# Editing a nanobody against a Flavobacterium UvrABC ATPase subunit

Target sequence: MVELIDFLQGRRISILTPKLKSFSGDLKKVSQEIEDYGFFKLRINGKMIDVDQINTIKTNSNFVFDIDVVIDRLTLNKDNNIISQFLKSLSIALRHGDGSKIVVFLDFDTKEEFRFQMSEDILKNIQL

Starting nanobody sequence: QVQLVESGGGLVQAGGSLRLSCTASGRTFSEEQMAWFRQAPGKERDRVSAITAVRGNTWYHDSVKGRFTISRDNAKNTVYLQMNSLKPEDTAVYYCAALLIVVDGGLLLIEYWGQGTQVTVSS

The two are predicted to dock like this:
Amino acid sequence: MVELIDFLQGRRISILTPKLKSFSGDLKKVSQEIEDYGFFKLRINGKMIDVDQINTIKTNSNFVFDIDVVIDRLTLNKDNNIISQFLKSLSIALRHGDGSKIVVFLDFDTKEEFRFQMSEDILKNIQL
Amino acid sequence: QVQLVESGGGLVQAGGSLRLSCTASGRTFSEEQMAWFRQAPGKERDRVSAITAVRGNTWYHDSVKGRFTISRDNAKNTVYLQMNSLKPEDTAVYYCAALLIVVDGGLLLIEYWGQGTQVTVSS
Repeated sequence: MVELIDFLQGRRISILTPKLKSFSGDLKKVSQEIEDYGFFKLRINGKMIDVDQINTIKTNSNFVFDIDVVIDRLTLNKDNNIISQFLKSLSIALRHGDGSKIVVFLDFDTKEEFRFQMSEDILKNIQL
Repeated sequence: QVQLVESGGGLVQAGGSLRLSCTASGRTFSEEQMAWFRQAPGKERDRVSAITAVRGNTWYHDSVKGRFTISRDNAKNTVYLQMNSLKPEDTAVYYCAALLIVVDGGLLLIEYWGQGTQVTVSS
């Protein structure tokens, strides 16, 4: 946990969870399910998309989609409130993910993407 | 304008191999999903394989898993389909396709299609 926070320290990050890989179904239905859980942003095949923008699609696609859910956005620092928000967002990401235990951090300023598989030690710490 | 040009089709014996290539011209780049579809006579067009934009996750129809491999070379704007252990039921016109996602006030799914290349697998 300390190593992850130190690595991300000072970054403006989006926290994403992989939800569906190569999904070949109804995007509007998936978007509605995600919105019902209280999320309003997705990343679909690498594009950041608001849930309400998906409703503008007029036809189904015969293509496939990688769908990530945007869980939170924050500037990580060592303030106790920010760390508490970060830990809560990790817990939410793992609950709504695809079971791989991967959480994605996207640095807004550098455009770098970091994919971390959460260790068993981290999993124990955030479930509290 | 975006144009997709397939090559590598032909006649092959059952058990043989072919490699299809598809080169994109114009504005199709590394941020597009690339896919192969096929249509046999009298049948609907089916998705054979896809490789997603950015992350590069692959998808295969169950009938081709373990035999076909999709790959892409973004520097050449080219996608490949390596087809091994070919069977007569693989006989079809194979289409290269691309999906461009555009976010401009709304969400647009723009599809580009090649002209197709014939693959014929003889017994």

The target was the ATPase subunit of the Flavobacterium excinuclease UvrABC, possibly just one domain of it. All structures and outcomes here were predicted by computation, and none was measured. Residues are numbered sequentially along each chain, without an antibody numbering scheme.

The site centred on a target loop carrying Asn62, Phe63, Val64, Phe65 and Asp66. The binder's CDR2 lay toward the target's Arg43, Asp68 and Arg115, while CDR3 ran past the target's Lys47, Ile49 and Ile57. Each candidate was made from, and compared with, the best design so far, called the template.

## Arg55Tyr

The binder's Arg55, in CDR2, formed a salt bridge with the target's Asp68 but also sat close to its Arg43 and Arg115. With tyrosine there, the modelled interaction got stronger, and this candidate became the template. Tyr55 hydrogen-bonded to the target's Arg43 and Glu113. A long, neutral side chain probably suited this patch of mixed charge because it could reach polar partners without repelling the arginines.

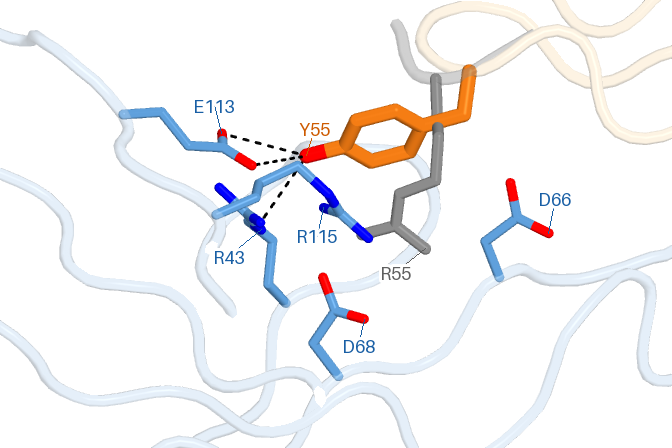
Arg55Tyr is shown with the old side chain in gray, the new one in orange, and the target's Arg43, Asp66, Asp68, Glu113 and Arg115 in blue. Throughout, dashed lines are the polar contacts of just the one model drawn; the discussion ignores those that don't recur across predictions.

## Thr52Met + Ile101His

Thr52, in the binder's CDR2, hydrogen-bonded to the target's Asp66. Ile101, in CDR3, rested against the target's Asn45, Lys47 and Phe65, with a backbone hydrogen bond to Lys47. The modelled interface deteriorated sharply, and the template was kept. Met52 lay along the target's Val64, Phe65 and Asp66 without the hydrogen bond, while His101 bonded to the target's Asn45 but left Lys47. Either loss could have been responsible.

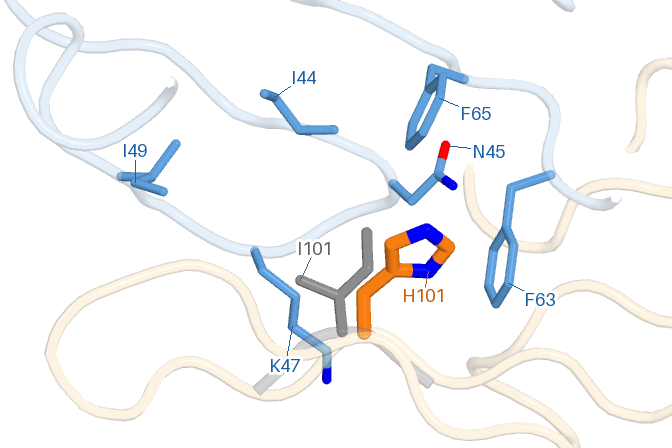
Ile101His is shown near the target's Asn45, Lys47, Phe63 and Phe65.

## Tyr55Lys

The template's Tyr55 hydrogen-bonded to the target's Arg43 and Glu113. By the model, the lysine candidate was far less likely to bind, and it was dropped. Lys55 restored the salt bridge to the target's Asp68, but gave up the tyrosine's hydrogen bonds and put a positive charge beside the target's Arg115. As with arginine, the salt bridge apparently did not make up for the repulsion.

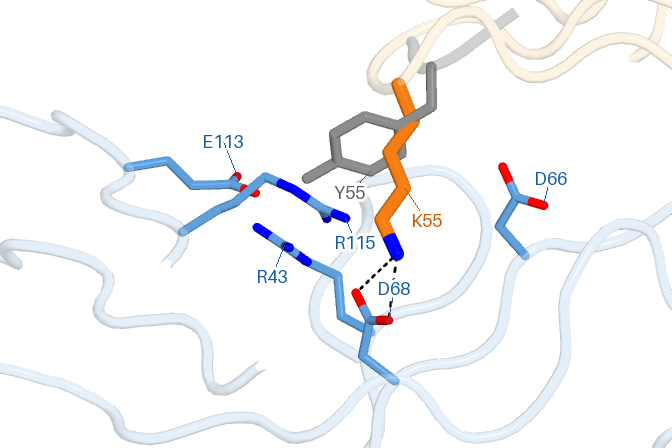
Tyr55Lys is shown among the target's Arg43, Asp66, Asp68, Glu113 and Arg115.

## Ala53Pro + Leu107Val

The binder's Ala53, in CDR2, had no stable contact, while Leu107, in CDR3, lay against the target's Ile49, Gln53, Ile54 and Ile57. The modelled interface improved, and both edits entered the template. Pro53 met the target's Asn45. Val107 kept the leucine's partners except Ile54 and made a backbone hydrogen bond to the target's Thr56. The binder's Tyr55 also gained hydrogen bonds to the target's Asp68 and Arg115. Proline may have steadied CDR2, but neither edit was tested alone.

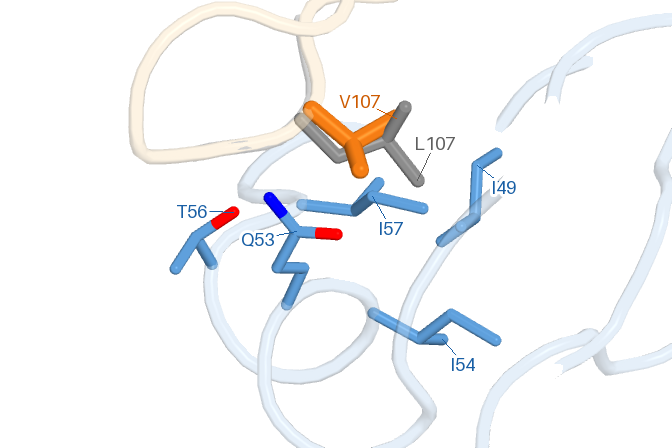
Leu107Val is shown beside the target's Ile49, Gln53, Ile54, Thr56 and Ile57.

## Gln33Met + Ala35Leu

Both of these CDR1 residues touched the target's Phe63, and Gln33 also hydrogen-bonded to the backbone of the target's Val64. The modelled interaction became much weaker, so neither edit was kept. Both new side chains still reached Phe63, but methionine could not make that hydrogen bond, and the binder's framework Phe37 lost contact with the ring. The missing bond, crowding by leucine, or both may explain the drop.

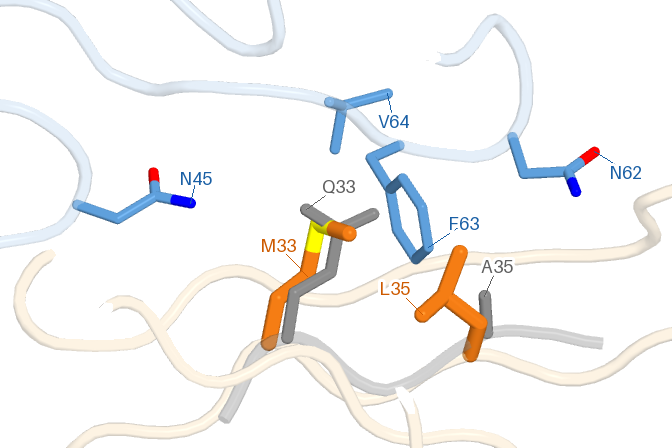
Gln33Met and Ala35Leu are shown around the target's Asn62, Phe63 and Val64.

## Glu32Leu + Leu108Glu

Neither the binder's Glu32, in CDR1, nor its Leu108, in CDR3, held a lasting contact with the target. The modelled interface was essentially unchanged, and the template stood. The replacements also stayed clear of the target, which probably explains why exchanging charged and hydrophobic side chains mattered so little.

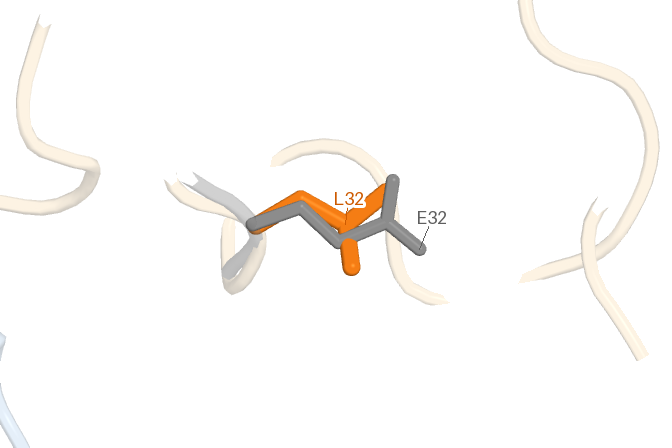
Glu32Leu is shown with no target residue close enough to draw.

## Gln33Tyr + Gly105His

The binder's Gln33 lay against the target's Phe63 and Val64 and bonded to the Val64 backbone, while Gly105, in CDR3, only grazed the target's Gln53. This candidate was less likely to bind, by the model, and was set aside. Tyr33 preserved the glutamine's contacts, and His105 found no steady partner. However, the binder's Glu31 lost its salt bridge to the target's Lys47, and its Ala35 left the target's Phe63. The ring may have displaced its neighbours, or replacing glycine may have constrained CDR3.

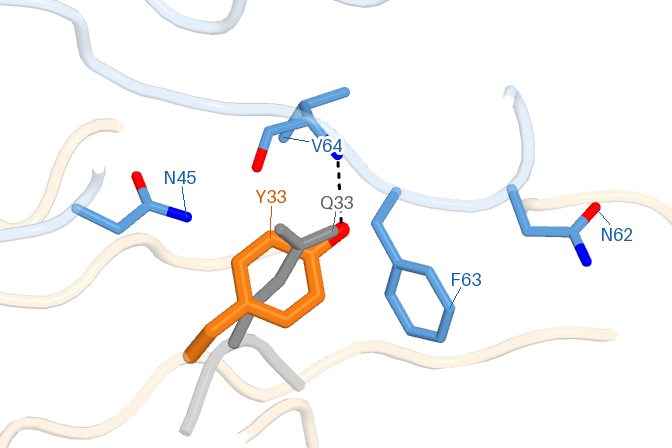
Gln33Tyr is shown beside the target's Asn45, Asn62, Phe63 and Val64.

## Thr28Asn + Glu32Leu + Leu108Glu

The binder's Thr28, in CDR1, lacked a steady target contact, as did Glu32 and Leu108. By the model, binding was about as likely as before, and the edits were not adopted. None of the new side chains engaged the target. The binder's Ile101 lost its backbone bond to the target's Lys47, at no evident cost.

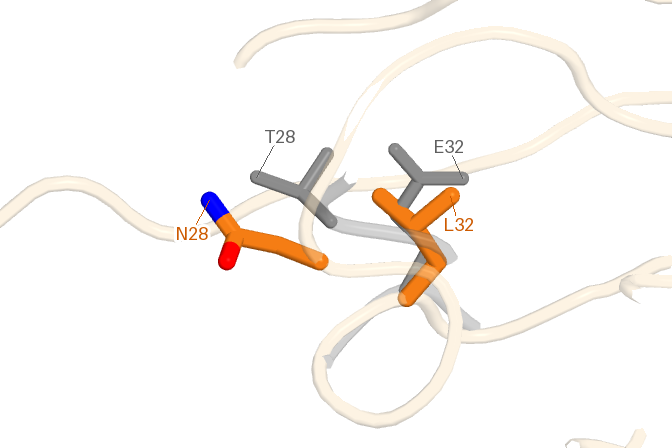
Thr28Asn and Glu32Leu are shown with no target residue within drawing range.

## Tyr55Asn + Gly105Arg + Val107Phe

In the template, Tyr55 hydrogen-bonded to the target's Arg43, Asp68 and Arg115. Gly105 brushed the target's Gln53, and Val107 sat against its Ile49, Gln53 and Ile57. The modelled interaction got weaker, and the template stayed. Asn55 scarcely reached the target, and Arg105 had no stable partner. Phe107 spread onto the target's Leu27, Ile44 and Ile54, but no longer made the backbone bond to Thr56. Asparagine was plausibly too short to replace tyrosine, although the other edits may have contributed.

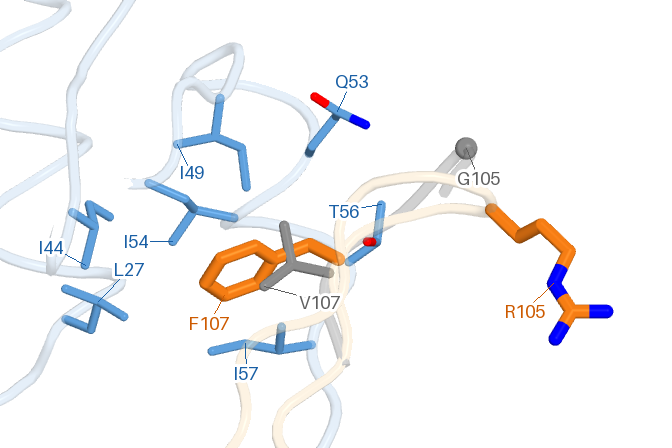
Val107Phe and Gly105Arg are shown near the target's Leu27, Ile44, Ile49, Gln53, Ile54 and Ile57.

## Asp104Glu

The binder's Asp104, in CDR3, had no regular partner on the target. Lengthening it left the modelled interaction about the same, and the edit was not kept. Glu104 found no partner either, and the binder's Tyr55 lost its hydrogen bond to the target's Arg115 without a clear penalty.

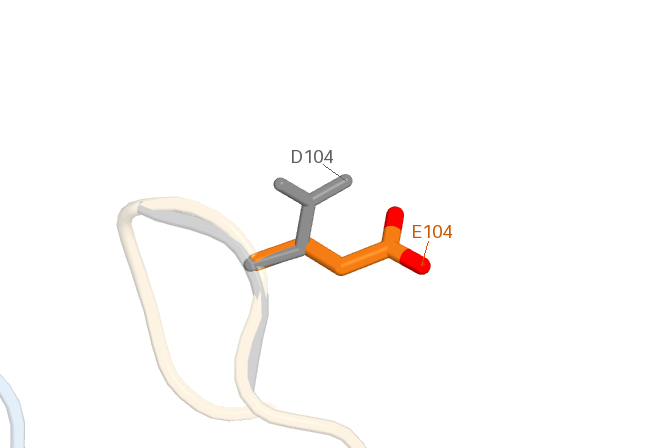
Asp104Glu is shown with no target residue near enough to appear.

## Thr28Asn

Here the binder's Thr28, which made no steady contact, was edited alone. The modelled interface held level, and so the template was retained. Asn28 likewise stayed off the target, consistent with a position outside the interface.

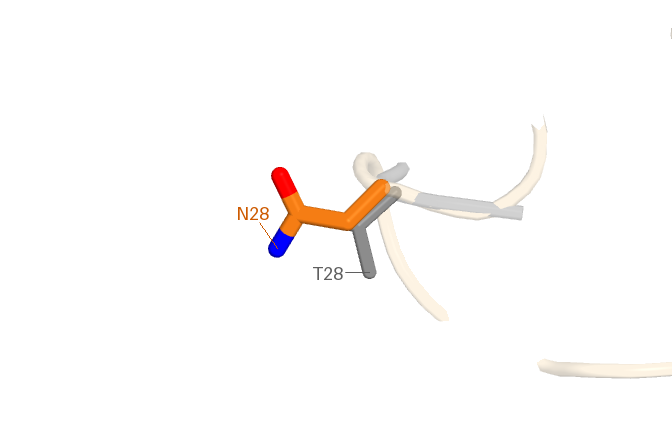
Thr28Asn is shown without target residues, as none lay close enough.

## Leu99Tyr

Leu99, in the binder's CDR3, touched both Phe63 and Phe65 of the target. Tyrosine made the candidate less likely to bind, by the model, and was discarded. Tyr99 contacted the target's Asn62 and Phe63 but not Phe65, and the binder's Ala35 and Phe37 both came away from Phe63. The larger side chain seems to have disrupted the close fit around that ring.

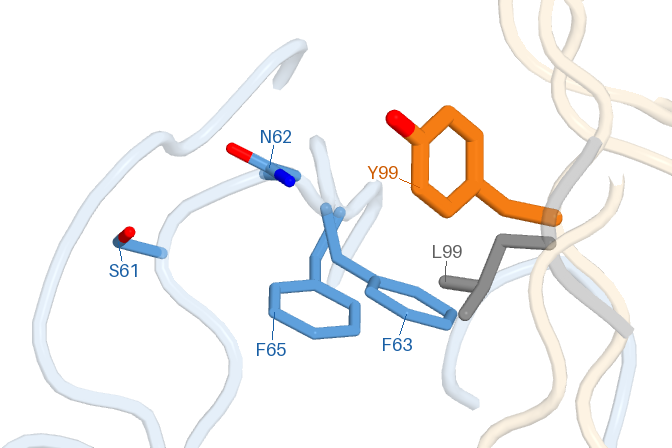
Leu99Tyr is shown beside the target's Ser61, Asn62, Phe63 and Phe65.

## Glu32Leu

The binder's Glu32, with no lasting target contact, was also edited alone. No real change in the modelled interaction followed, and the template remained. Leu32 made no steady contact either, so the charge here appeared dispensable.

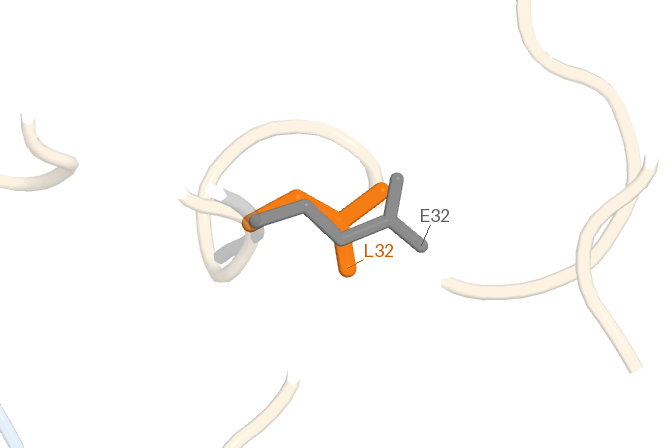
Glu32Leu is shown on the binder, with no target residue in range.

## Val107Pro

The binder's Val107 rested on the target's Ile49, Gln53 and Ile57, with a backbone hydrogen bond to Thr56. The proline candidate was about equally likely to bind, by the model, and was not taken forward. Pro107, which has no backbone NH, lost the bond but kept the side-chain contacts. Compact hydrophobic packing therefore seemed to be enough here.

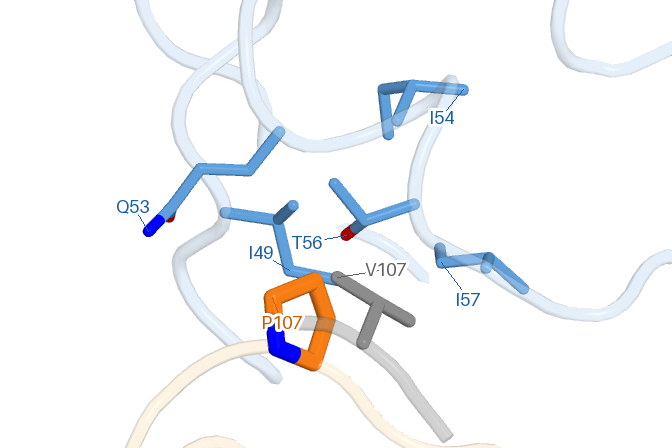
Val107Pro is shown against the target's Ile49, Gln53, Ile54, Thr56 and Ile57.

## Gln33Glu + Leu99Pro + Val107Pro

The binder's Gln33 and Leu99 together gripped the target loop from Phe63 to Phe65, while Val107 covered the target's Ile49 and Ile57. The modelled interface deteriorated severely, and the candidate was dropped. No reliable pose emerged, so new contacts could not be assigned. Since Pro107 had been tolerated alone, suspicion fell on the other edits: glutamate may have brought charge against a hydrophobic surface, and Pro99 may have distorted the base of CDR3.

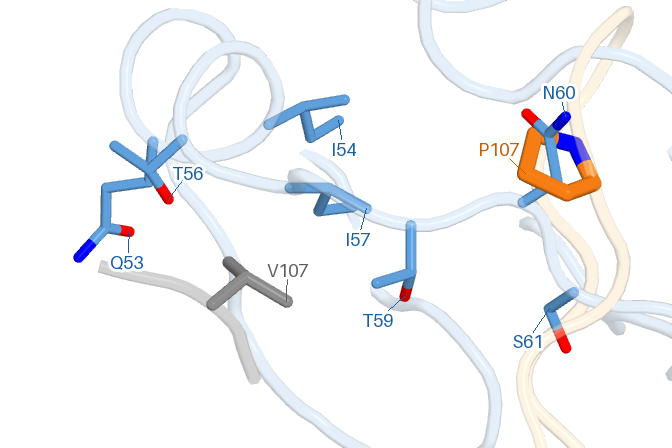
Val107Pro is shown with the candidate overlaid on the template's pose, near the target's Gln53, Ile54, Thr56 and Ile57.

## Val54Ala + Leu109Thr

Val54, in the binder's CDR2, skimmed the target's Asn45 and Gly46, and Leu109, in CDR3, leaned on the target's Ile57. The modelled interaction hardly moved, leaving the template in place. Ala54 still grazed Gly46 and Thr109 still met Ile57, suggesting that smaller side chains could supply these modest contacts.

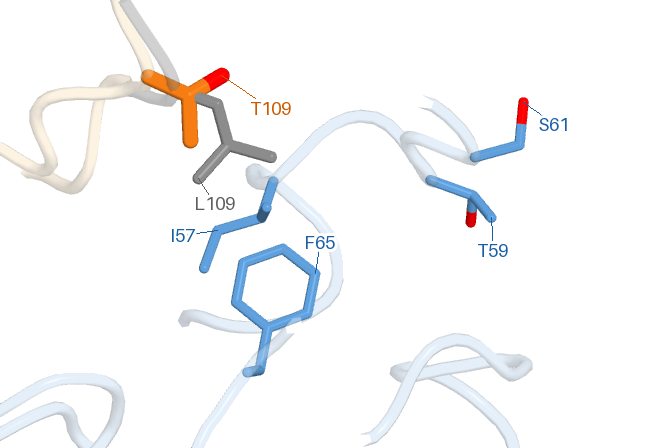
Leu109Thr is shown near the target's Ile57, Thr59, Ser61 and Phe65.

## Thr28Asn + Glu32Leu + Leu100Asp

None of these binder residues, including Leu100 in CDR3, had a steady target contact. By the model, the candidate was more likely to bind, and it became the template with all three edits. Asp100 formed a salt bridge with the target's Lys47, while Asn28 and Leu32 stayed off the target. The binder's Leu109 also picked up the target's Phe65. Because the CDR1 edits had made no difference on their own, the new charge pair was the likeliest cause, though Leu100Asp was never tested alone.

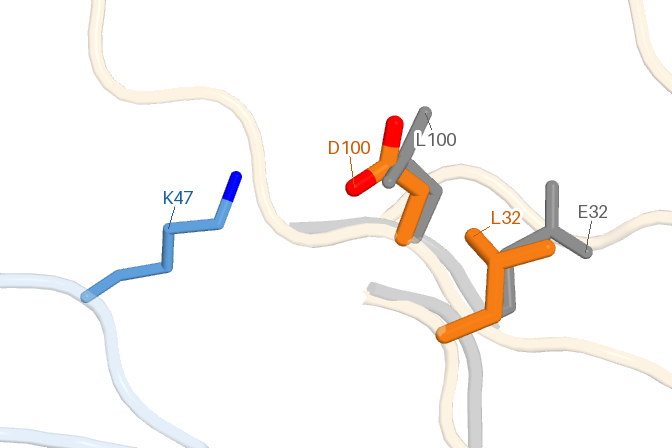
Leu100Asp and Glu32Leu are shown with the target's Lys47.

## Leu109Ile

The binder's Leu109 now lay against the target's Ile57 and Phe65. With isoleucine the modelled interface was much the same, and leucine was retained. Ile109 touched those residues only lightly, while the binder's Glu111 gained a hydrogen bond to the target's Ser61. As with threonine, the exact shape here seemed unimportant.

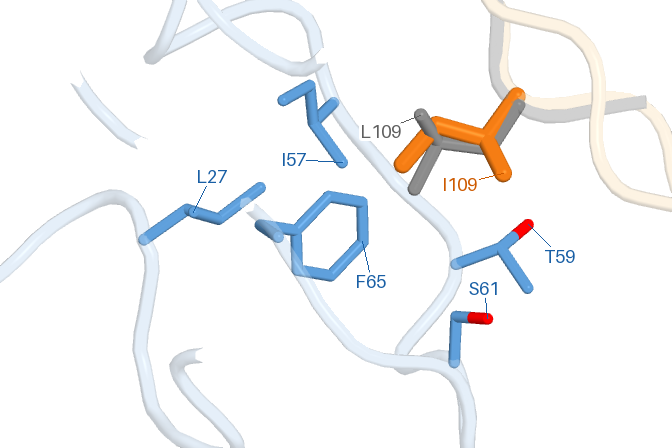
Leu109Ile is shown near the target's Leu27, Ile57, Thr59, Ser61 and Phe65.

## The resulting design and what the target wants

The best design carried Thr28Asn + Glu32Leu + Ala53Pro + Arg55Tyr + Leu100Asp + Leu107Val. It was far more likely to bind than the starting nanobody, by the model, and its interface was predicted with confidence.

Final sequence: QVQLVESGGGLVQAGGSLRLSCTASGRNFSELQMAWFRQAPGKERDRVSAITPVYGNTWYHDSVKGRFTISRDNAKNTVYLQMNSLKPEDTAVYYCAALDIVVDGGVLLIEYWGQGTQVTVSS

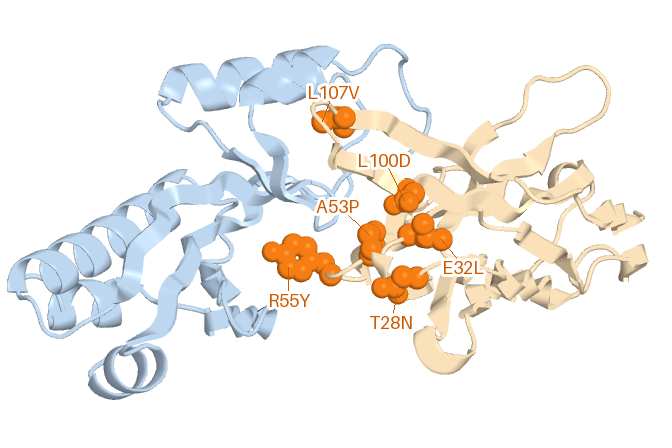
The whole final complex is shown with the target in pale blue, the binder in pale orange and the side chains that differ from the start as orange spheres.

The predictions favored a snug hydrophobic fit around the target's Phe63, built from the binder's small Ala35 and Ala97 together with Phe37 and Leu99. They also favored keeping the polar contacts along that loop: binder Gln33 to the target's Val64 backbone, and binder Thr52 to the target's Asp66. Every candidate that changed binder position 33, 35 or 99 fared worse in the model, although only Leu99Tyr was tested alone.

Facing the target's Arg43, Asp68 and Arg115, the predictions preferred a long, neutral hydrogen-bonding residue, Tyr55, with Pro53 nearby as a possible help. Near the target's Lys47 they favored the binder's acidic Glu31 and Asp100 alongside hydrophobic Ile101. A compact valine or proline at binder position 107 sufficed for the target's Ile49 and Ile57.

Binder positions 28, 32, 54, 104, 108 and 109 tolerated the replacements tried. What the predictions argued against most clearly was positive charge at binder position 55 and extra bulk around the target's Phe63.